The starting design is an antibody Fv set against UPF0235 protein COU98_01365, from Bacteria candidate phyla; the target sequence may be a single domain of that protein.

Target: MRIFVTAKPDAKQEKIERIDENHFIVWVKEPPIKGKANQAIIKALADFFNLPKSAIQIISGFTSKQKTVEIKCFKMENK

Starting Fv: VH: QVQLQQSGAEVKKPGESLKISCEASGYDFADYSIGWVRQMPGKGLEWMGIIRLAIDKIRYSPPFQGQVTITADRSITTAYLEWSSLKASDTAMYYCARNKTVKNNKSENPWGQGTLVTVSS VL: DIQMTQSPDSLAVSLGERATINCESSQTVALSFVGMNFLAWYQQKPGQPPKLLISWGNKLASGVPDRFSGSGSGTSFTLTISSLQAEDVAVYYCQQDLSSPYTFGQGTRLEIK

Modelled complex:
Amino acid sequence: MRIFVTAKPDAKQEKIERIDENHFIVWVKEPPIKGKANQAIIKALADFFNLPKSAIQIISGFTSKQKTVEIKCFKMENK
Amino acid sequence: QVQLQQSGAEVKKPGESLKISCEASGYDFADYSIGWVRQMPGKGLEWMGIIRLAIDKIRYSPPFQGQVTITADRSITTAYLEWSSLKASDTAMYYCARNKTVKNNKSENPWGQGTLVTVSS
Amino acid sequence: DIQMTQSPDSLAVSLGERATINCESSQTVALSFVGMNFLAWYQQKPGQPPKLLISWGNKLASGVPDRFSGSGSGTSFTLTISSLQAEDVAVYYCQQDLSSPYTFGQGTRLEIK
Repeated sequence: MRIFVTAKPDAKQEKIERIDENHFIVWVKEPPIKGKANQAIIKALADFFNLPKSAIQIISGFTSKQKTVEIKCFKMENK
Repeated sequence: QVQLQQSGAEVKKPGESLKISCEASGYDFADYSIGWVRQMPGKGLEWMGIIRLAIDKIRYSPPFQGQVTITADRSITTAYLEWSSLKASDTAMYYCARNKTVKNNKSENPWGQGTLVTVSS
Repeated sequence: DIQMTQSPDSLAVSLGERATINCESSQTVALSFVGMNFLAWYQQKPGQPPKLLISWGNKLASGVPDRFSGSGSGTSFTLTISSLQAEDVAVYYCQQDLSSPYTFGQGTRLEIK
């Protein structure tokens, strides 16, 4: 299953807000450098959905604030 | 400390304009969304719409689309709800609320104290 | 639009007893791929704004006593107060926030018997 993420790196606080549809805003404290913000986004989404980090994969927008993220179901794998 | 301070009660006549305010403090205003909720006398809660400041988007519940205008002024950290021409049926309590967010695995959802609007002929 | 229907419209419960309030949605409020329920419960006391009690059907909000609990999934949800206190006299609302407009239930008035 795929969601859209608007990333807000360098934030004062980590937080998540769900926009209508499959769109989330994710604030992380980490800078958008060397994948630090992306790793924090993955962790924040995993915690939010109560899933392991391995179930959360950024599939596009690695260097963009607008990302597509794939979420694997418990008994199904999305590629 | 997060606080949403709403403007005082209003007594208006049908056809008059009105702009009520919701002043935010204790947090970064531009990073959060403000929703508006109507409660008519003796009735339940009605979701009116939301301004999402982090992405500059506004959405209305269909009954309120074109009936009210939601705006904000970032320089004074204030959200507004505005009518161009009030009706008696606009008599209600109006709440602003910061949209629910998750921080440290806890939900946060502060509300304003409410603004009572009375529209009588 | 997703319609939210609460039952009962009102109830009276003795102090220290269990209170149960139901909420039913006209369509699922679960995000299908993770089963996460976008269902909140609010408490409103006379003359006060609403206060968030429960998020995602079962997660207590900050500062909410653990006598409050939420359960259910999909279209059917329950708010339970395990041992009613005098300060729990209020109107309770469910709200879905899966799909805009984020509709509320009609409310359930809870009183001391």

Residues are numbered sequentially along each chain. Those marked heavy or light belong to the antibody, and all others to the target. Every structure and binding effect here comes from computation, not measurement.

The Fv straddles the target strand running from K15 to D20. Heavy S33, R52 and N99 converge on E17, heavy V102 pairs backbone to backbone with I16, and light D97 and L98 hydrogen-bond to R18 through their backbones. On one side, the heavy loops cover I19, I25 and W27. On the other, light F33, V34, M36 and W56 lie over a hydrophobic patch that includes helix residues F48 and F49.

## Candidate 1

With heavy R52Y + light K59R, predicted affinity rises. Heavy R52 in CDR-H2 forms a salt bridge with E17; tyrosine gives that up, stays against I19 and hydrogen-bonds to its backbone. E17 has other polar partners, which may make the trade affordable. Light R59 just grazes D47, F48 and N50, where lysine had no lasting contact. The credit cannot be divided, and both mutations enter the template.

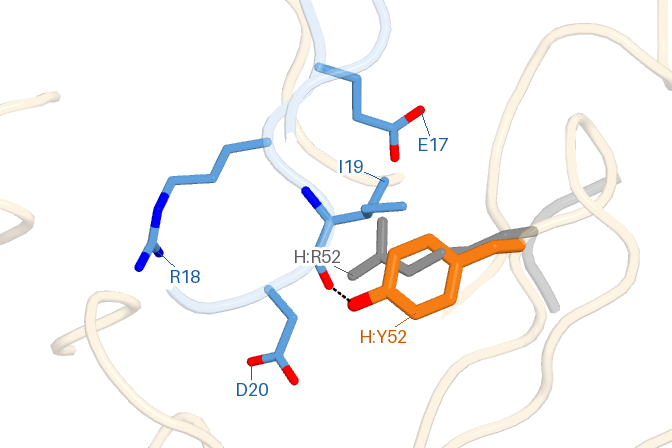
Heavy R52Y beside E17, R18, I19 and D20, with the old side chain gray, the new one orange and target residues blue. Here and below, any dashes link polar atoms that lie close in one sampled model; the text follows the consensus of the predictions, so the two can differ.

## Candidate 2

Heavy A54Q + heavy R59N leaves predicted binding about the same. Glutamine exchanges the alanine's backbone bond to K8 and contact with W27 for a hydrogen bond to E17 and packing on I25. The short asparagine loses the arginine's links to D20 and the I19 backbone, while heavy D31 gains a salt bridge with K8. Gains and losses may cancel, and the template stands.

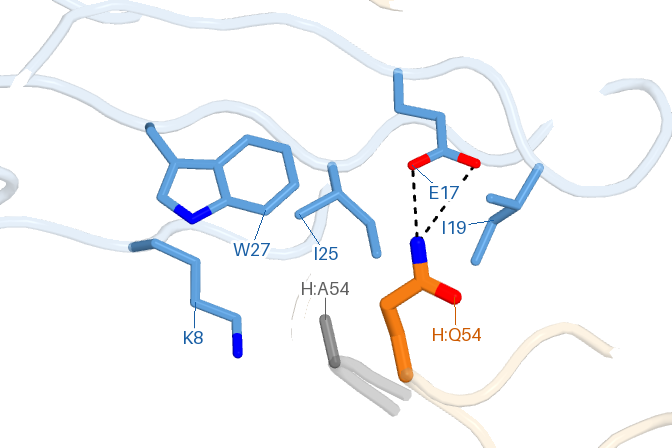
Heavy A54Q with K8, E17, I19, I25 and W27.

## Candidate 3

For heavy Y52W + light F33L, the modelled interaction hardly changes. Tryptophan still covers I19 but drops the bond to its backbone. Light F33 rests on M1 and M76, whereas the smaller leucine only skims M1 and C73. Light V34 picks up M1, and CDR-H3 loses its pairing with I16 and packing on E17. The contacts suggest more of a cost than appears. Neither mutation is kept.

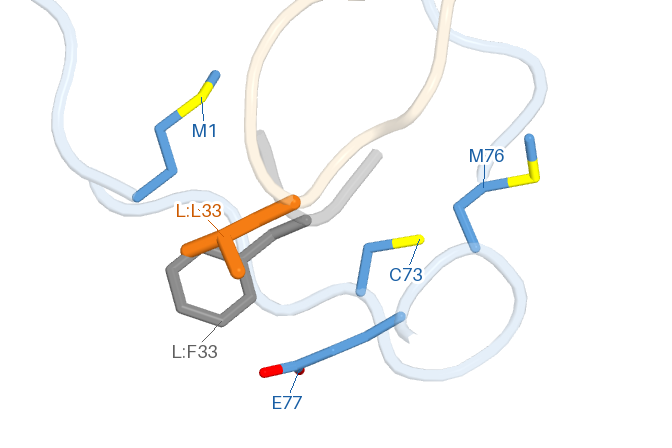
Light F33L with M1, C73, M76 and E77.

## Candidate 4

Heavy R59Y + light M36V is predicted to weaken binding. Tyrosine at heavy 59 lacks the charge for the D20 salt bridge and also loses the I19 backbone bond. In CDR-L1, methionine spans F48 and F49, but the shorter valine reaches only F49. Either change could contribute, though candidate 2 gave up the same arginine without a net penalty. Both are discarded.

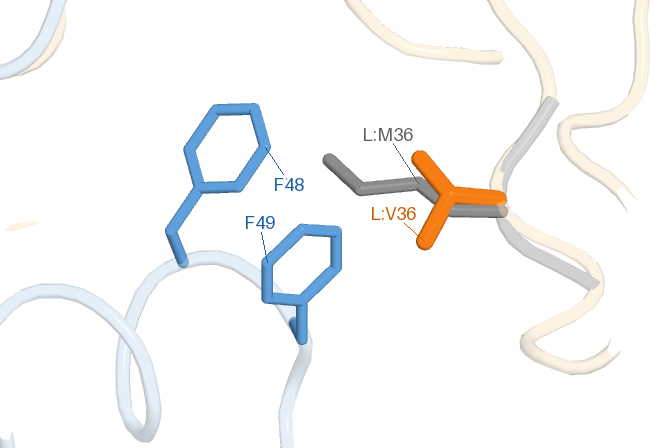
Light M36V against F48 and F49.

## Candidate 5

Predicted affinity falls with heavy D31Y + light V34W. Tyrosine sits on W27 much as aspartate does. Tryptophan at light 34 lies on M76, leaving the valine's place against F49, and heavy A54 and light F33 lose their contacts with W27 and M1 respectively. The added bulk may be displacing neighbours on both flanks. The template is unchanged.

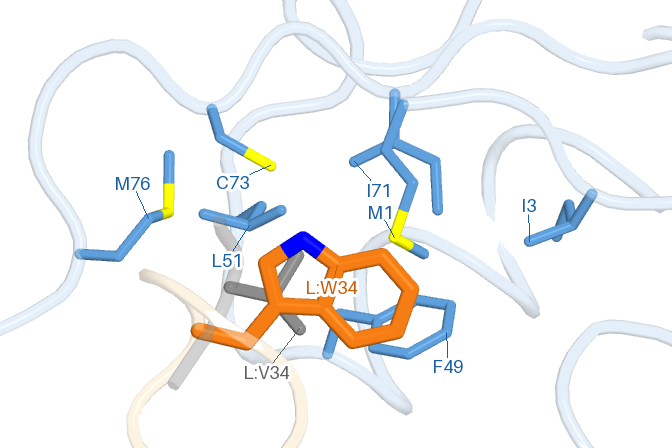
Light V34W among M1, I3, F49, L51, I71, C73 and M76.

## Candidate 6

Heavy A54V + light M36F makes little difference to predicted binding. Valine keeps W27 and adds I25, but the backbone bond to K8 goes. Phenylalanine covers F48 and F49 just as methionine does, while light V34 slips off F49. Larger hydrophobic groups seem to redistribute the packing here without improving it, and the pair is set aside.

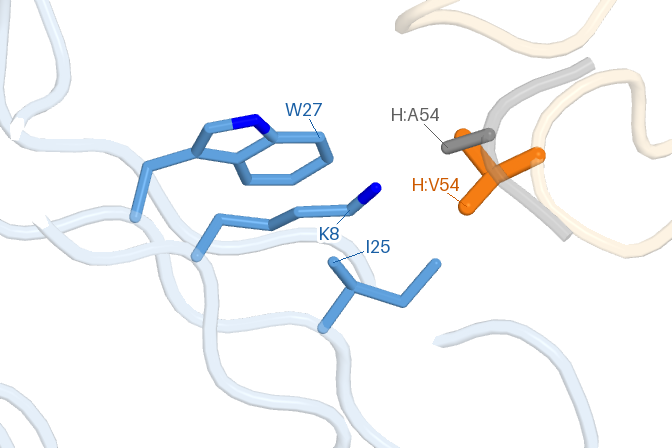
Heavy A54V with K8, I25 and W27.

## Candidate 7

With light F33W + light Y102H, predicted affinity holds level. Tryptophan leaves M76 and spreads across M1, I3, F49, I71 and C73. Histidine in CDR-L3 loses the tyrosine's bond to the I19 backbone, and heavy Y52 loses its own as well. At K15, a backbone bond from heavy D31 replaces the hydrogen bond from heavy Y32. Broader hydrophobic burial may be offset by the polar losses at I19. The template stays.

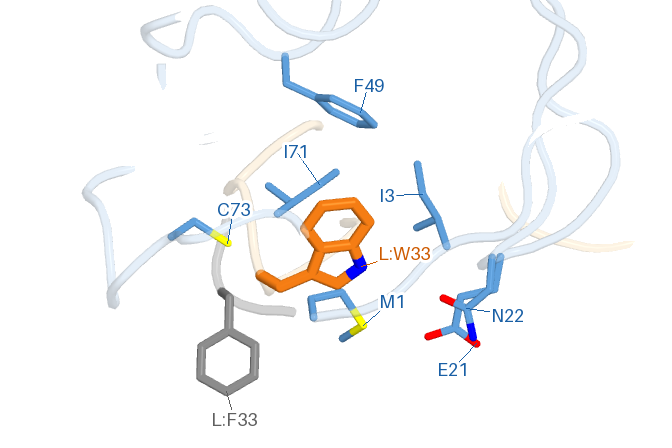
Light F33W among M1, I3, E21, N22, F49, I71 and C73.

## Candidate 8

The modelled interaction gets weaker with heavy D31V + heavy T101V. The new valines touch the same partners as before, W27 and E17 respectively, so the contacts do not explain it. Possibly an acid near K8 and K15, or a hydroxyl near E17, suits this charged surface better than a hydrocarbon. Neither mutation is retained.

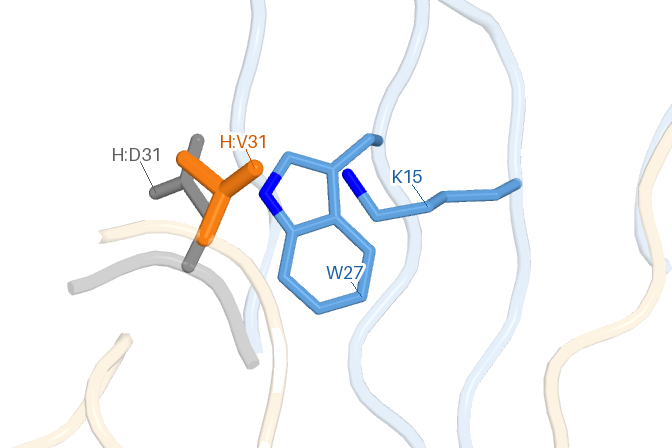
Heavy D31V beside K15 and W27.

## Candidate 9

Light M36N + light Y102M gives essentially unchanged predicted binding. Asparagine keeps F49 but loses F48, and methionine at light 102 has no persistent contact in place of the I19 bond. Heavy D31 again takes over from heavy Y32 in bonding to K15. Losing F48 from light 36 is thus tolerated here, so that loss alone is a doubtful explanation for candidate 4. The template carries on.

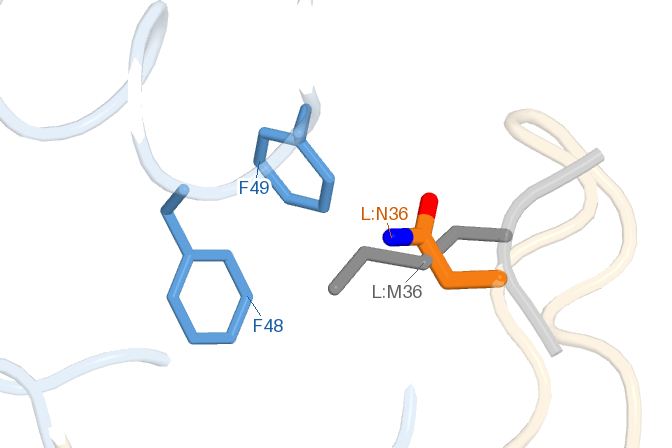
Light M36N against F48 and F49.

## Candidate 10

Heavy V102Y + light L98F is predicted to strengthen binding. Tyrosine in CDR-H3 preserves the backbone pairing with I16 and the F48 contact, and now packs against I16 too. Light F98 keeps the leucine's backbone bond to R18. Nearby, heavy K103 settles onto K15, whose hydrogen bond passes from heavy Y32 to heavy D31. A ring filling the space between strand and helix is a plausible cause, though it is not tested alone. Both mutations join the template.

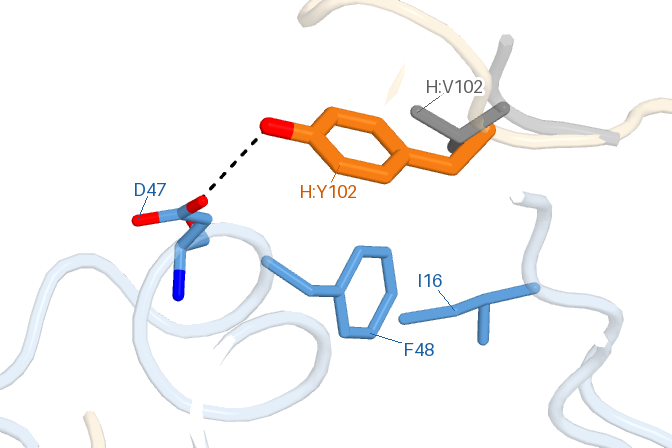
Heavy V102Y with I16, D47 and F48.

## Candidate 11

Predicted affinity barely moves with heavy Y32Q + light Y102H. Glutamine gives up the ring's packing on K15, and histidine this time bonds to D20 in place of the I19 backbone. Heavy D31 and K103 also let go of K15, and heavy R98 comes close to it, positive against positive. New contacts from heavy Y27 to K12 and heavy I55 to H23 may compensate. The pair is not adopted.

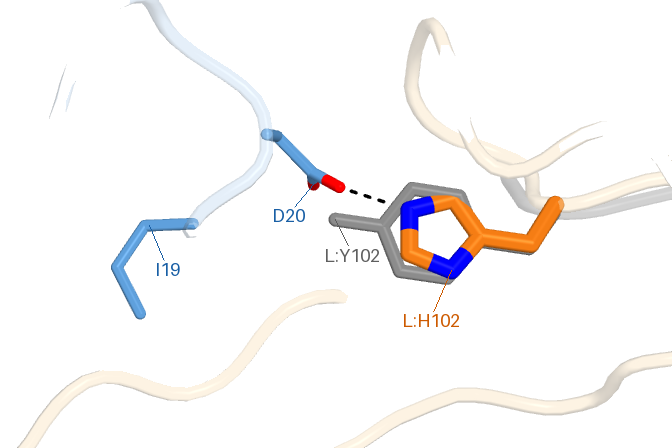
Light Y102H beside I19 and D20.

## Candidate 12

With heavy K103I + light Y102W, predicted binding is stronger. Isoleucine loses the lysine's hydrogen bond to Q13 but still lies along Q13 and K15; removing a positive charge beside K15 may help. Tryptophan merely brushes I19, whose backbone now bonds to heavy R59 instead of light 102. Heavy N99 gains packing on E17, and heavy T101 on K15, suggesting a closer fit of CDR-H3. The two mutations go into the template together.

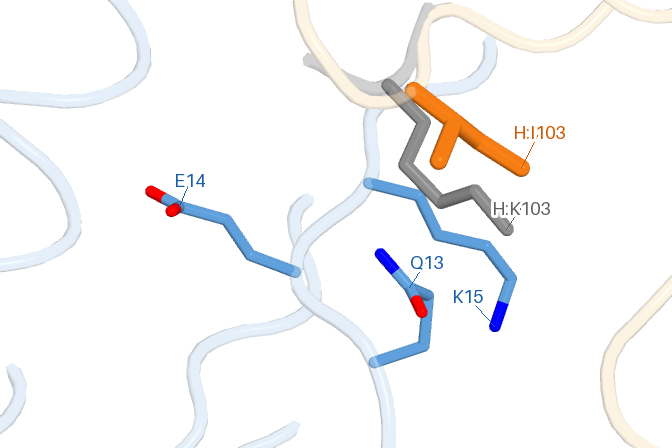
Heavy K103I with Q13, E14 and K15.

## Candidate 13

Heavy R59L + light F38H makes the modelled interaction weaker. Leucine cannot supply the arginine's bond to the I19 backbone and only grazes D20. Histidine keeps the phenylalanine's packing on R18 and adds a hydrogen bond. Light W56 also meets R18, while heavy N99 loses its packing on E17. The extra bond does not rescue the pair, but which mutation costs more is unresolved. Both are dropped.

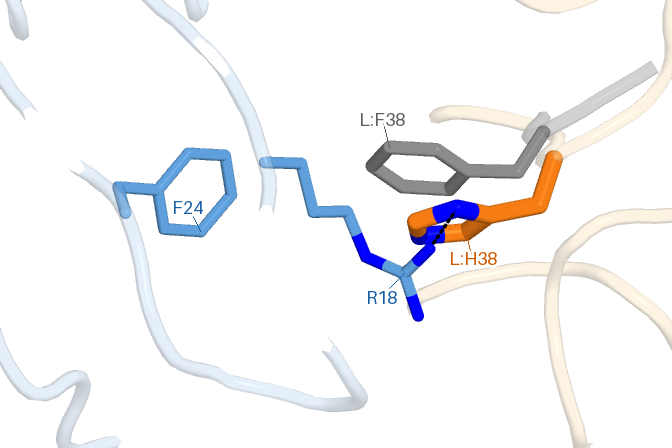
Light F38H with R18 and F24.

## Candidate 14

For light G35N + light G57A, predicted binding stays much as it is. Neither position, in CDR-L1 and CDR-L2 respectively, holds onto the target before or after, and light L31 loses its contact with M1. The added side chains appear to have nothing to engage, and the template keeps its glycines.

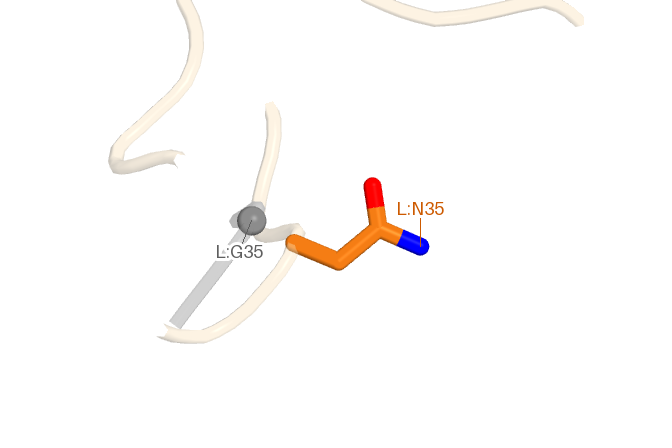
Light G35N, with no target residue near enough to be drawn.

## Candidate 15

Heavy D31N + heavy Y32R has no clear effect on predicted affinity. Asparagine, like the template's aspartate, only skirts the surface near W27. Arginine keeps the tyrosine's packing on K15 and reaches W27, but puts a like charge next to the lysine. Heavy A54, I55 and R59 lose their hold on W27, I25 and I19 respectively. The contacts do not show why this is tolerated. The template remains.

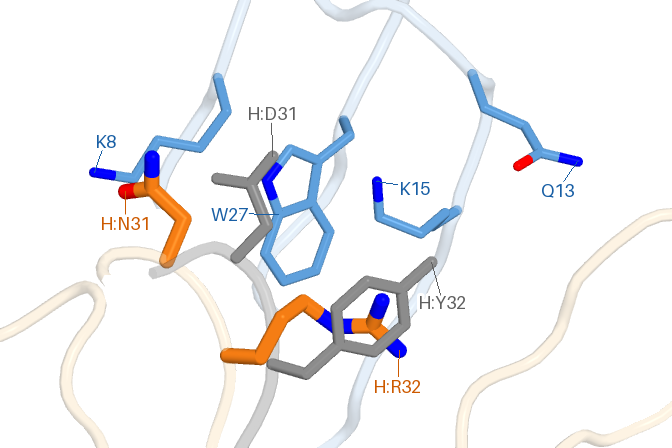
Heavy Y32R and heavy D31N with K8, Q13, K15 and W27.

## Candidate 16

Predicted binding is weaker with heavy Y52I + heavy I55A. Isoleucine at heavy 52 still touches I19 but has no hydroxyl for its backbone, and alanine is too short to do more than graze I19 and I25. New contacts from heavy D31 to W27 and light S99 to E21 do not make up the difference. Since tryptophan lost the same bond in candidate 3 without a net penalty, thinner hydrophobic cover is the likelier cause. Neither mutation is kept.

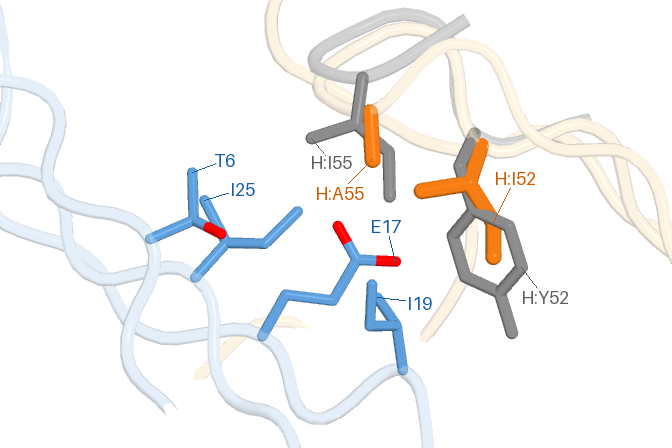
Heavy Y52I and heavy I55A with T6, E17, I19 and I25.

## The final design

The best design is candidate 12, carrying heavy R52Y + V102Y + K103I and light K59R + L98F + Y102W. Its predicted binding is far stronger than that of the start, and the interface is modelled with confidence.

Final Fv: VH: QVQLQQSGAEVKKPGESLKISCEASGYDFADYSIGWVRQMPGKGLEWMGIIYLAIDKIRYSPPFQGQVTITADRSITTAYLEWSSLKASDTAMYYCARNKTYINNKSENPWGQGTLVTVSS VL: DIQMTQSPDSLAVSLGERATINCESSQTVALSFVGMNFLAWYQQKPGQPPKLLISWGNRLASGVPDRFSGSGSGTSFTLTISSLQAEDVAVYYCQQDFSSPWTFGQGTRLEIK

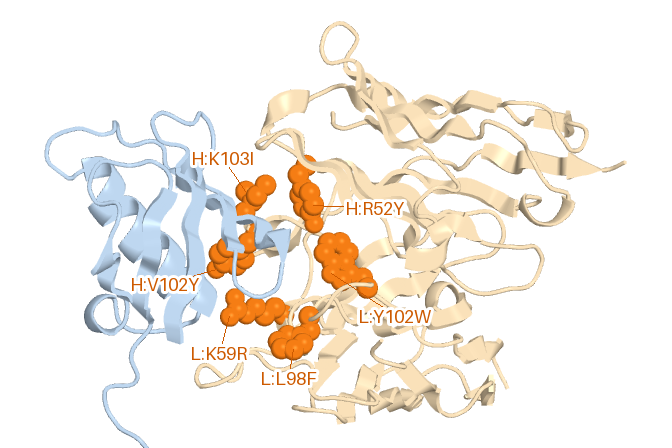
The whole final complex, with the target pale blue, the binder pale orange and side chains that differ from the start as orange spheres.

## What the target favors

The predictions favor a binder that hydrogen-bonds along the K15 to D20 strand and covers the hydrophobic surface on both sides. Neutral polar groups at heavy S33 and N99 serve E17, and the original salt bridge there appears dispensable. Heavy Y52 and R59 bond to the I19 backbone, heavy K57 pairs with D20, and the backbones of light D97 and F98 hold R18, with light F38 packed alongside.

For packing, the predictions favor an aromatic at heavy 102, where tyrosine meets I16 and F48 and bonds to D47, an uncharged hydrophobe at heavy 103 beside K15, and substantial side chains at heavy 52 and 55 over I19 and I25. Light V34, M36 and W56 cover the F48 and F49 patch, with light R59 bonding to the F48 backbone. Light 33 and 36 accept some variety, and light 102 need not bond to I19.

Because the mutations come in pairs, the cautions are provisional. The predictions argue against trimming heavy 52 and 55 together, putting tyrosine or leucine at heavy 59, crowding light 34 with tryptophan, and replacing polar heavy 31 and 101 with hydrophobic residues.